Side chain changes in a nanobody against a Nocardia polyketide cyclase family protein

The target is a Nocardia protein annotated as polyketide cyclase / dehydrase and lipid transport, and the sequence here may be just one domain of it. The site is a set of strands with adjoining loops, and the binder is a nanobody (VHH).

Target sequence: MALARSSASCAVNATREKVWALISRPDQLKAWVPNHDFWIGEVPATFALGVTVRAQTTIASIIHELDLTVTECLPFERLELSGIGLTGNHFTYSISLAEARNSPTVVTLETCYTGAARNGTDYSKIMPIVADEMNRSAKLLAAQFPAGGHRDHRPPATLTPAPRVLPEDDDQVGRTIMSTTTTVHSRL

Starting binder: EVQLVESGGGLVQPGRSLTLSCAASGFTVSRYLLGWYRQAPGKQRELVAAIHGDSTYYADSVKGRFTISRDNAKNSIYLQMNSLRPEDTALYYCAAFLREGNPGWYWGQGTQVTVSS

Predicted starting complex, target first:
């Protein structure tokens, strides 16, 4: 069960194939994932199922060295990287591509933290930072694909934030991943 | 308890075939990423083939010669190795990346494949 999650979506003025050509290349990650510092050691030309890469990543001004394994790789559809965080929790970073009826491609970025008991990690403090960085990544990704050589006056990424808590019958456990402690509280 | 037990390694001549087996217990092989990795003496461990759901991956050095498969009823994965070459000589490991319980990589003890001319 997830302890915390965050997602961001954007429309990208490109086909799934063109977006995939960018996101599947480790050497292009820095161009659209600002919290990625660099790869440690060798990386493949493209991500592939089962491959593990090692990265230096900075989150909330803290430097992490992480092994990331490609746990899902469906060309033109979905890429998922999985790792173990500093507190021993499992996390995923995933990218899903869907074509709208007419271009552009809808890209959904998602991160989930699961599998570890709360042990002093305050997700309510780090998840807003993570959400901001994911929104920045969505904007940067969309910016890699300007509309046909014309200036694009539309903001590329910021109009589809993570779902907010809704006052419905599923109560205050809405879609806001930043209130994720409710998921953790329910069974601890 | 999570366990991965490889079998099927051995000494074979170049050009021959072997099938490696990996029996898993403590988790369901159809739910997770599993793969075959190999390590030759003095070299780093490298991915040979991986399977997750209906997706597979093969390293360039083995494409067309090796086939990974999964048998959900036996909770096992296999590596069919055809047209073996001396450079395929290595200790072959079965591995799984689990997402529940104690997540992370789980490794078997390895089975030796030696291709000798």
């Amino acid at each position: 069960m997830a302890l915390a999650r965050s997602s961001a979506s954007c429309a990208v003025n490109a086909t799934r194939e063109k977006v995939w050509a960018l996101i599947s290349r480790p050497d292009q990650l820095k161009a659209w994932v600002p919290n990625h510092d660099f790869w440690i050691g060798e990386v493949p030309a493209t991500f592939a199922l089962g491959v593990t890469v090692r990265a230096q990543t900075t989150i909330a001004s803290i430097i992490h060295e992480l092994d990331l394994t490609v746990t899902e790789c469906l060309p033109f559809e979905r890429l998922e990287l999985s790792g173990i965080g500093l507190t021993g929790n499992h996390f995923t970073y995933s990218i899903s591509l869907a074509e709208a009826r007419n271009s552009p491609t809808v890209v959904t970025l998602e991160t989930c933290y699961t599998g570890a008991a709360r042990n002093g990690t305050d997700y309510s403090k780090i998840m807003p930072i993570v959400a901001d960085e994911m929104n920045r990544s969505a904007k940067l990704l969309a910016a890699q694909f300007p509309a046909g050589g014309h200036r694009d006056h539309r903001p590329p990424a910021t109009l589809t934030p993570a779902p907010r808590v809704l006052p419905e019958d599923d109560d205050q456990v809405g879609r806001t991943i930043m209130s994720t402690t409710t998921t953790v509280h329910s069974r601890l | 308890e999570v366990q991965l037990v490889e079998s099927g390694g051995g000494l074979v001549q170049p050009g021959r075939s072997l099938t490696l087996s990996c029996a898993a217990s403590g988790f369901t092989v159809s739910r997770y990423l599993l793969g075959w990795y190999r390590q030759a003496p003095g070299k780093q461990r490298e991915l040979v083939a991986a399977i997750h759901g209906d997706s597979t991956y093969y390293a360039d050095s083995v494409k067309g010669r090796f086939t990974i498969s999964r048998d959900n009823a036996k909770n096992s994965i296999y590596l069919q190795m055809n047209s073996l070459r001396p450079e395929d000589t290595a200790l072959y490991y079965c591995a799984a990346f689990l997402r529940e319980g104690n997540p992370g990589w789980y490794w078997g003890q390895g089975t030796q494949v030696t291709v000798s001319s």

Numbering runs sequentially along each chain, not by an antibody scheme. All structures and outcomes here are computed, and none is measured in a lab.

At the start, binder L33, Y37, L47, A50, H52 and Y57 gather around the target stretch from A48 to V51. In CDR3, binder F97, R99, P103 and W105 cover target T69, T71, E80, S82, I84 and H90. Each mutant is built on the running best and compared with it.

Now, when it comes to R to K at position 99, predicted binding gets better. Both CDR3 side chains form a salt bridge with target E80 and lie against H90, but lysine also reaches target T71. That added packing, with the charge kept, may explain the gain. K99 is carried forward.

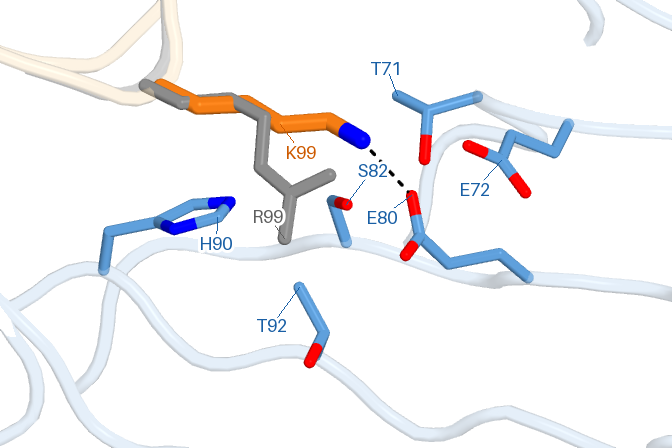
R to K at position 99, with the old side chain gray, the new one orange, and target residues including T71, E80 and H90 blue. Throughout, dashed lines are the polar contacts of just the one model drawn; some don't hold up in repeat predictions, and the text doesn't count them.

Introduced into the binder, S to L at position 55 gives a predicted affinity that is badly compromised. The CDR2 serine only grazes target L49, C73 and L74, and with leucine the binder cannot be placed reliably. Leucine may be too bulky here, though such light contacts hardly explain so large a loss.

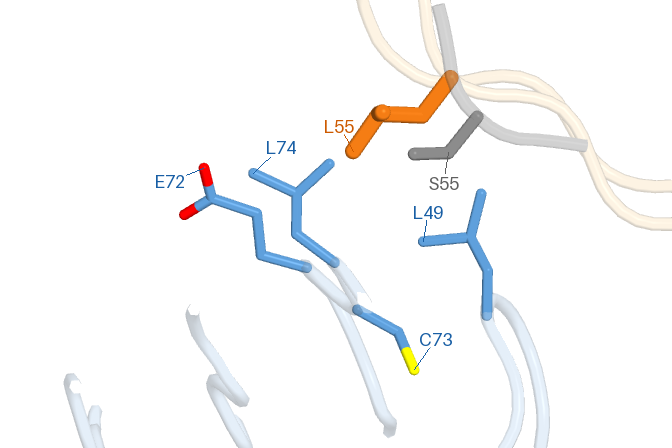
S to L at position 55, beside target L49, C73 and L74.

The variant with F to S at position 97 is expected to lose a great deal of affinity. The CDR3 ring spans target T69, T71, S82 and H90, and without it no convincing complex forms. Serine is presumably too small and polar to cover that strand surface.

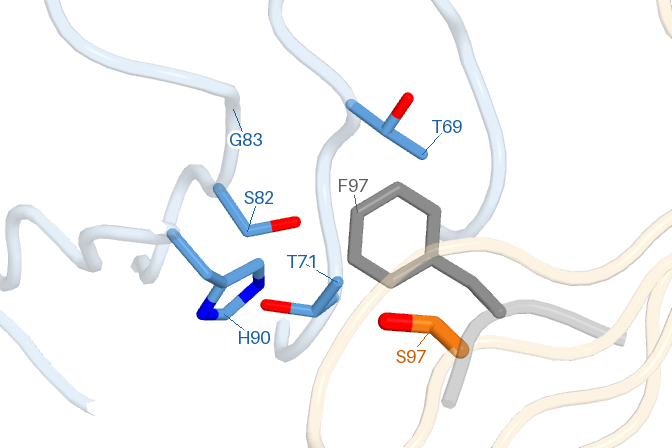
F to S at position 97, with target T69, T71, S82 and H90.

Predicted binding after T to P at position 56, Y to R at position 57 and P to L at position 103 is much weaker. Beforehand, binder T56 skims target L49, Y57 rests on target A48, L49 and V51, and P103 meets target I84 and H90. The mutant has no dependable placement, and the blame cannot be divided among the changes.

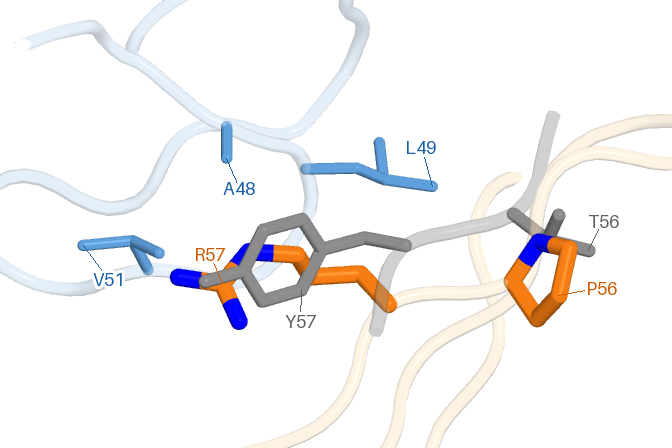
Y to R at position 57 and T to P at position 56, near target A48, L49 and V51.

Looking at Y to R at position 57 alone, the computed binding verdict is unfavorable. Arginine keeps target A48 and L49 and hydrogen bonds to the L49 backbone, but leaves V51. The binder shifts, and its K99 gains backbone hydrogen bonds with target H90 and T114. Meanwhile binder Y37 loses its hydrogen bond to target G50, and binder L47 comes off target G50 and V51. Those framework losses probably outweigh the gains.

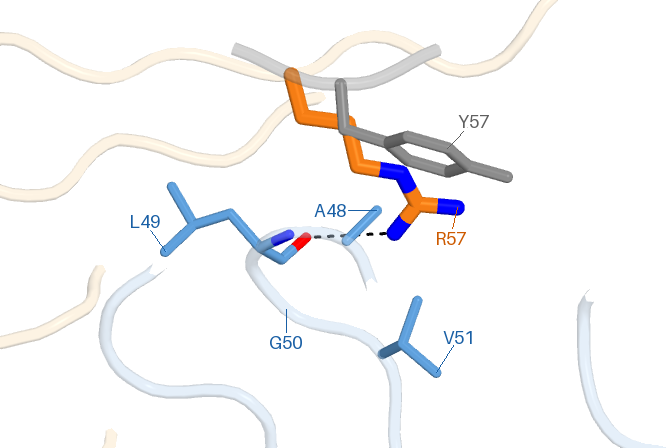
Y to R at position 57, with target A48, L49, G50 and V51.

Here L to Q at position 33 and K to Q at position 99 are examined. Modelled binding is greatly diminished, with no settled pose. Binder L33, in CDR1, sits against target L49, G50 and T71, where a polar amide may be costly to bury. Neutral Q99 also cannot form the salt bridge to target E80, so either change could be responsible.

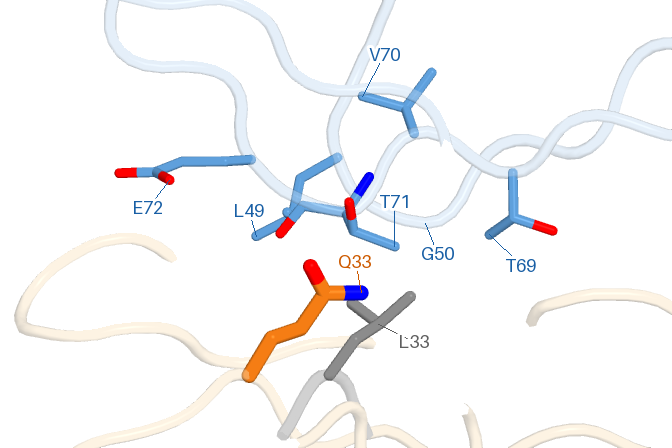
L to Q at position 33, among target L49, G50 and T71.

When it comes to A to F at position 50 with F to S at position 97, predicted binding gets far worse, and the docking is uncertain. Binder A50 tucks against target L49, where a ring might not fit. However, S97 is already very damaging alone, so this says little about F50.

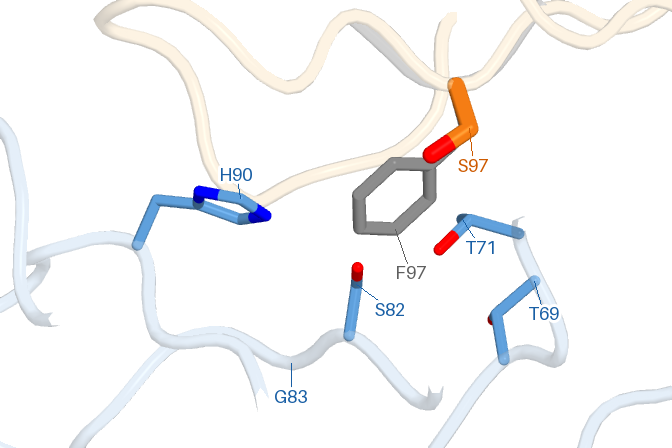
F to S at position 97, laid onto the earlier design's pose, with target T69, T71 and H90.

Introduced together, H to R at position 52, K to R at position 99 and N to P at position 102 give a predicted affinity that is improved. Binder R52 keeps the histidine's packing against target L49 and its hydrogen bond to the T71 backbone, and adds a salt bridge to target E80. Binder R99 holds target E80 and H90 but gives up T71. Position 102 has no lasting contact either way, though proline might stiffen CDR3. The added salt bridge is a plausible cause, but it is not tested alone. All three changes are carried forward.

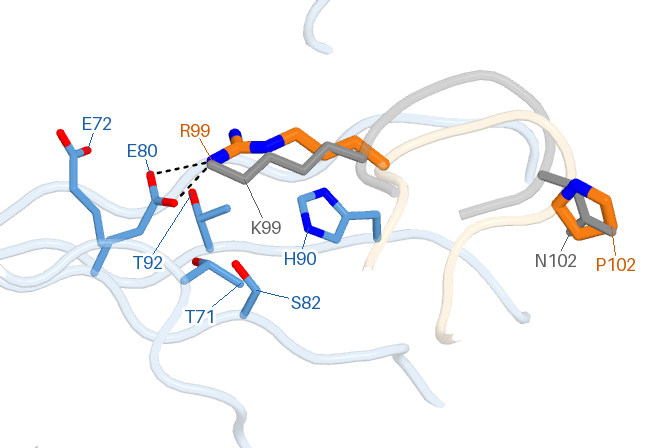
K to R at position 99 and N to P at position 102, with target T71, E80 and H90.

The variant with Y to N at position 57 and W to S at position 105 is predicted to gain affinity. Binder N57 trades the ring's wider coverage for a hydrogen bond to the backbone of target L49, while still lying against that residue. Binder S105 drops the tryptophan's contact with target T69.

Elsewhere, binder R52 gains target E72, P103 exchanges target I84 for T114, and F97 leaves target S82. Binder R99 leaves target H90 and sits near the similarly charged target R78. The smaller side chains may let the binder settle better, but these mixed contacts give no clear explanation. Both changes join the running best.

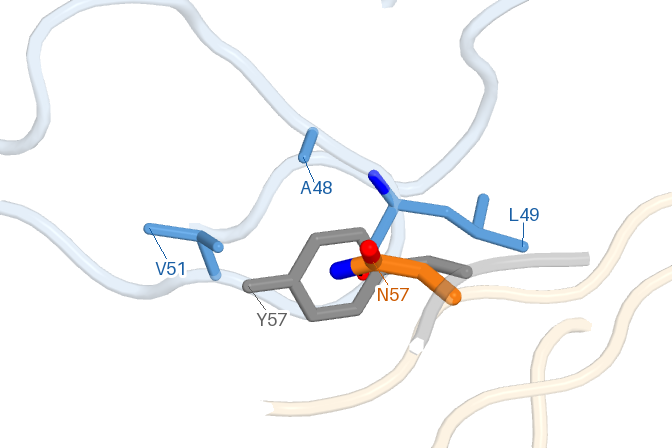
Y to N at position 57, beside target A48, L49 and V51.

Binding after N to Y at position 57 and L to S at position 98 is predicted to be much weaker, with no trustworthy complex. Tyrosine removes the amide at target L49, while binder L98 only brushes target H90. Since earlier designs dock with Y57, I suspect L98 helps hold CDR3 in shape.

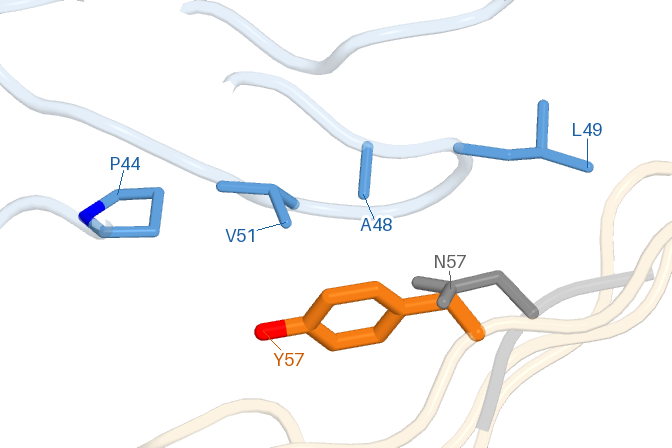
N to Y at position 57, near target P44, A48, L49 and V51.

Looking at N to Y at position 57, P to F at position 103 and S to W at position 105, the computed verdict is strongly unfavorable. Binder Y57 regains target A48 and V51 but lacks the backbone hydrogen bond, and W105 returns to target T69. Binder F103 touches only target H90, whereas proline also meets T114 and G115. This mutant undoes the last accepted pair, so the cost of F103 is not isolated, but the added aromatic surface evidently does not compensate.

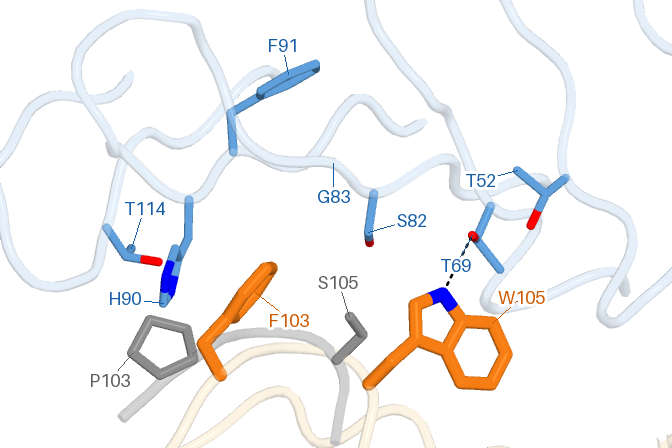
P to F at position 103 and S to W at position 105, with target T69, H90 and T114.

Here R to W at position 52 and R to H at position 99 are examined. Predicted binding is sharply diminished. Binder W52 lies on target L49, T71 and E72 without the backbone hydrogen bond, and H99 scarcely reaches target H90 and T114. Binder Y37 and Q44 gain contacts, while L33 loses target G50 and A50 loses target L49. Neither new residue pairs with target E80, which likely contributes to the loss.

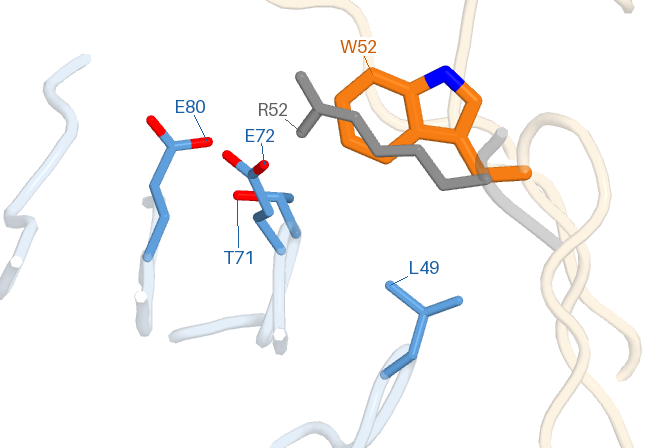
R to W at position 52, with target L49, T71, E72 and E80.

Now, with R to H at position 52, N to L at position 57 and L to S at position 98, predicted binding gets far worse, and no reliable pose emerges. In earlier designs binder H52 makes no salt bridge to target E80, and a leucine side chain cannot hydrogen bond to target L49. The possible structural cost of S98 comes on top.

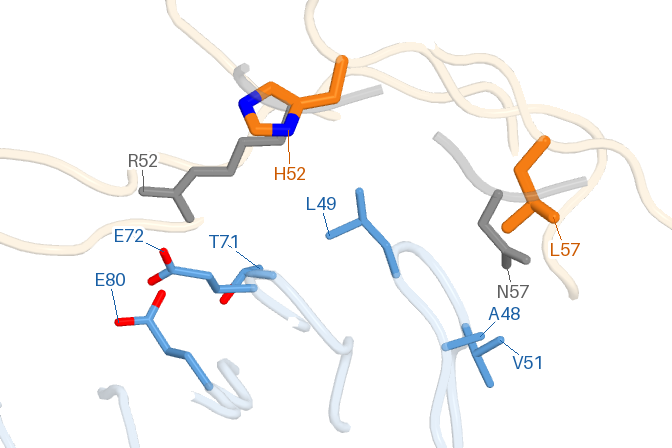
R to H at position 52 and N to L at position 57, with target L49, T71 and E80.

Introduced into the binder, L to Y at position 33, N to I at position 57 and R to K at position 99 leave modelled affinity severely compromised and the placement unresolved. Lysine is favorable at 99 in the starting background, so suspicion falls more on Y33 crowding target L49 and T71, or on I57 lacking a polar group.

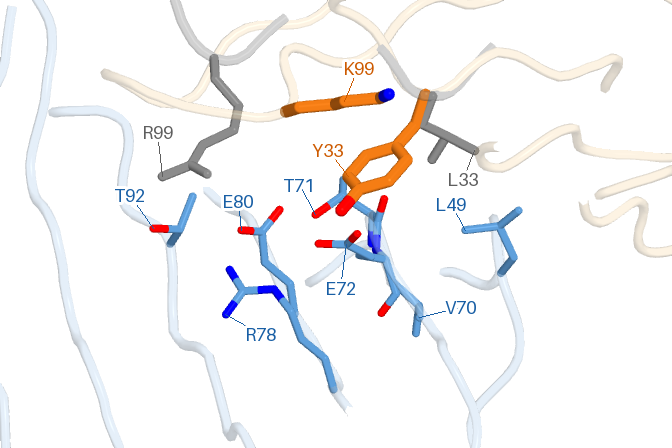
L to Y at position 33 and R to K at position 99, laid onto the earlier design's pose, with target L49, T71 and E80.

The variant with L to Q at position 33, R to N at position 52 and P to Q at position 103 is expected to lose much of its affinity. Amides replace nonpolar packing at target L49 and H90, along with a charge facing target E80. No credible complex remains to show which loss matters most.

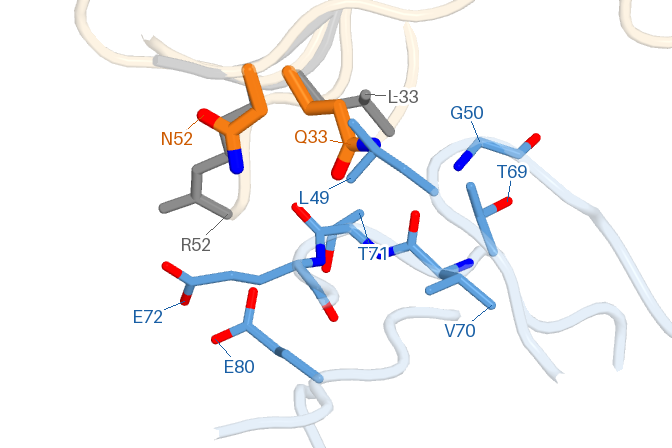
L to Q at position 33 and R to N at position 52, laid onto the earlier design's pose, with target L49, T71 and E80.

Predicted binding after S to G at position 55 and G to F at position 104 is weaker. Binder G55 still skims target L49 but no longer C73 or L74. Where G104 hardly meets target H90, F104 covers target T69, S82, G83, I84 and H90, and binder R99 gains a backbone hydrogen bond with target T114. Yet binder F97 loses target T71, and P103 loses target H90 and T114, so the new ring may be displacing its neighbors.

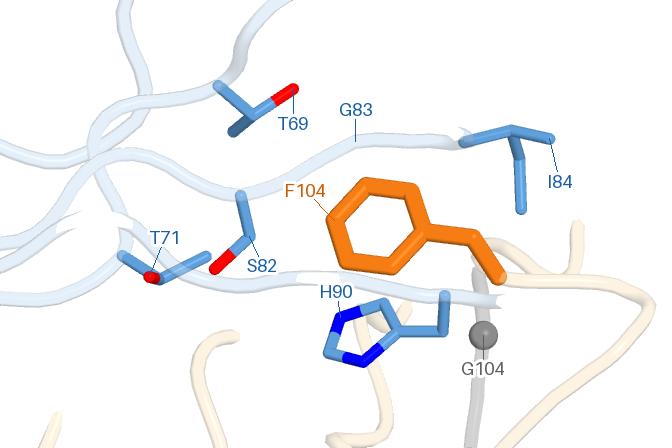
G to F at position 104, with target T69, S82, I84 and H90.

Looking at R to S at position 52, N to Y at position 57 and P to F at position 103, the predicted verdict is very unfavorable, and the binder finds no definite position. Serine has neither the reach nor the charge to pair with target E80, and the other changes both appear in an earlier poor combination.

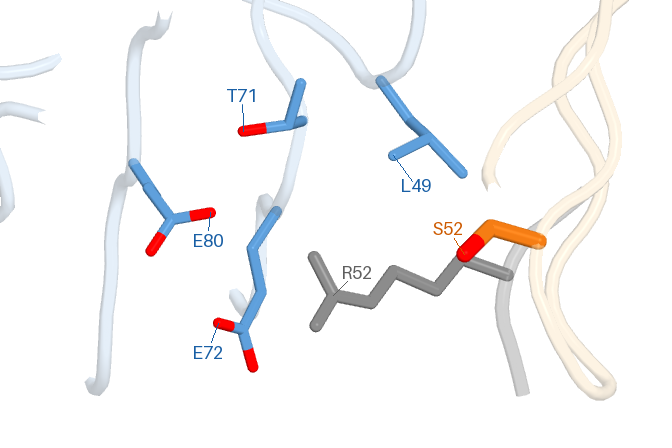
R to S at position 52, with target L49, T71, E72 and E80.

Here F to Q at position 97 is examined. Computed binding is greatly diminished by it. The ring's packing on target T69 and T71 disappears and the binder moves, with Q97 hydrogen bonding to target H64 and the I63 backbone instead. As with serine, a polar side chain seems unable to hold CDR3 on its patch.

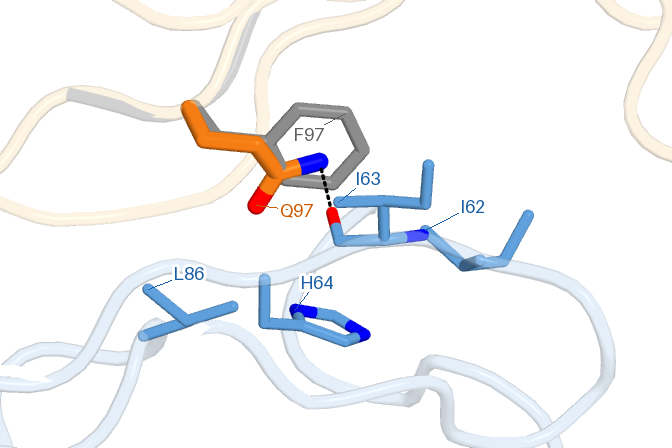
F to Q at position 97, with the old binder laid onto the new pose, near target I62, I63, H64 and L86.

The best design overall carries H to R at position 52, Y to N at position 57, N to P at position 102 and W to S at position 105, with position 99 back at arginine. It is predicted to bind far better than the start, and its interface is modelled with confidence.

Final binder: EVQLVESGGGLVQPGRSLTLSCAASGFTVSRYLLGWYRQAPGKQRELVAAIRGDSTNYADSVKGRFTISRDNAKNSIYLQMNSLRPEDTALYYCAAFLREGPPGSYWGQGTQVTVSS

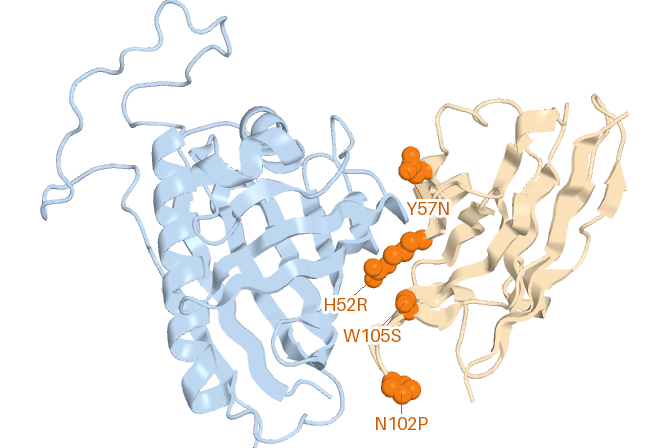
The whole final complex, with the target pale blue, the binder pale orange and side chains that differ from the start as orange spheres.

Against this target, the predictions favor a binder that fits closely around target L49 to V51, using nonpolar L33, L47 and A50, with backbone hydrogen bonds supplied by Y37 and N57. They favor long, positive side chains at binder positions 52 and 99 facing target E80, and compact P103 against target H90, T114 and G115. The clearest single-change evidence supports aromatic F97 over target T69 and T71, while most other preferences rest on combined changes or on contacts alone.

The predictions argue against polar residues at binder position 97, leucine at 55 and arginine at 57. More tentatively, they argue against replacing L33 or L98, removing the charges near target E80, or putting large rings at binder positions 103 to 105, where added contact can come at the expense of contacts already in place.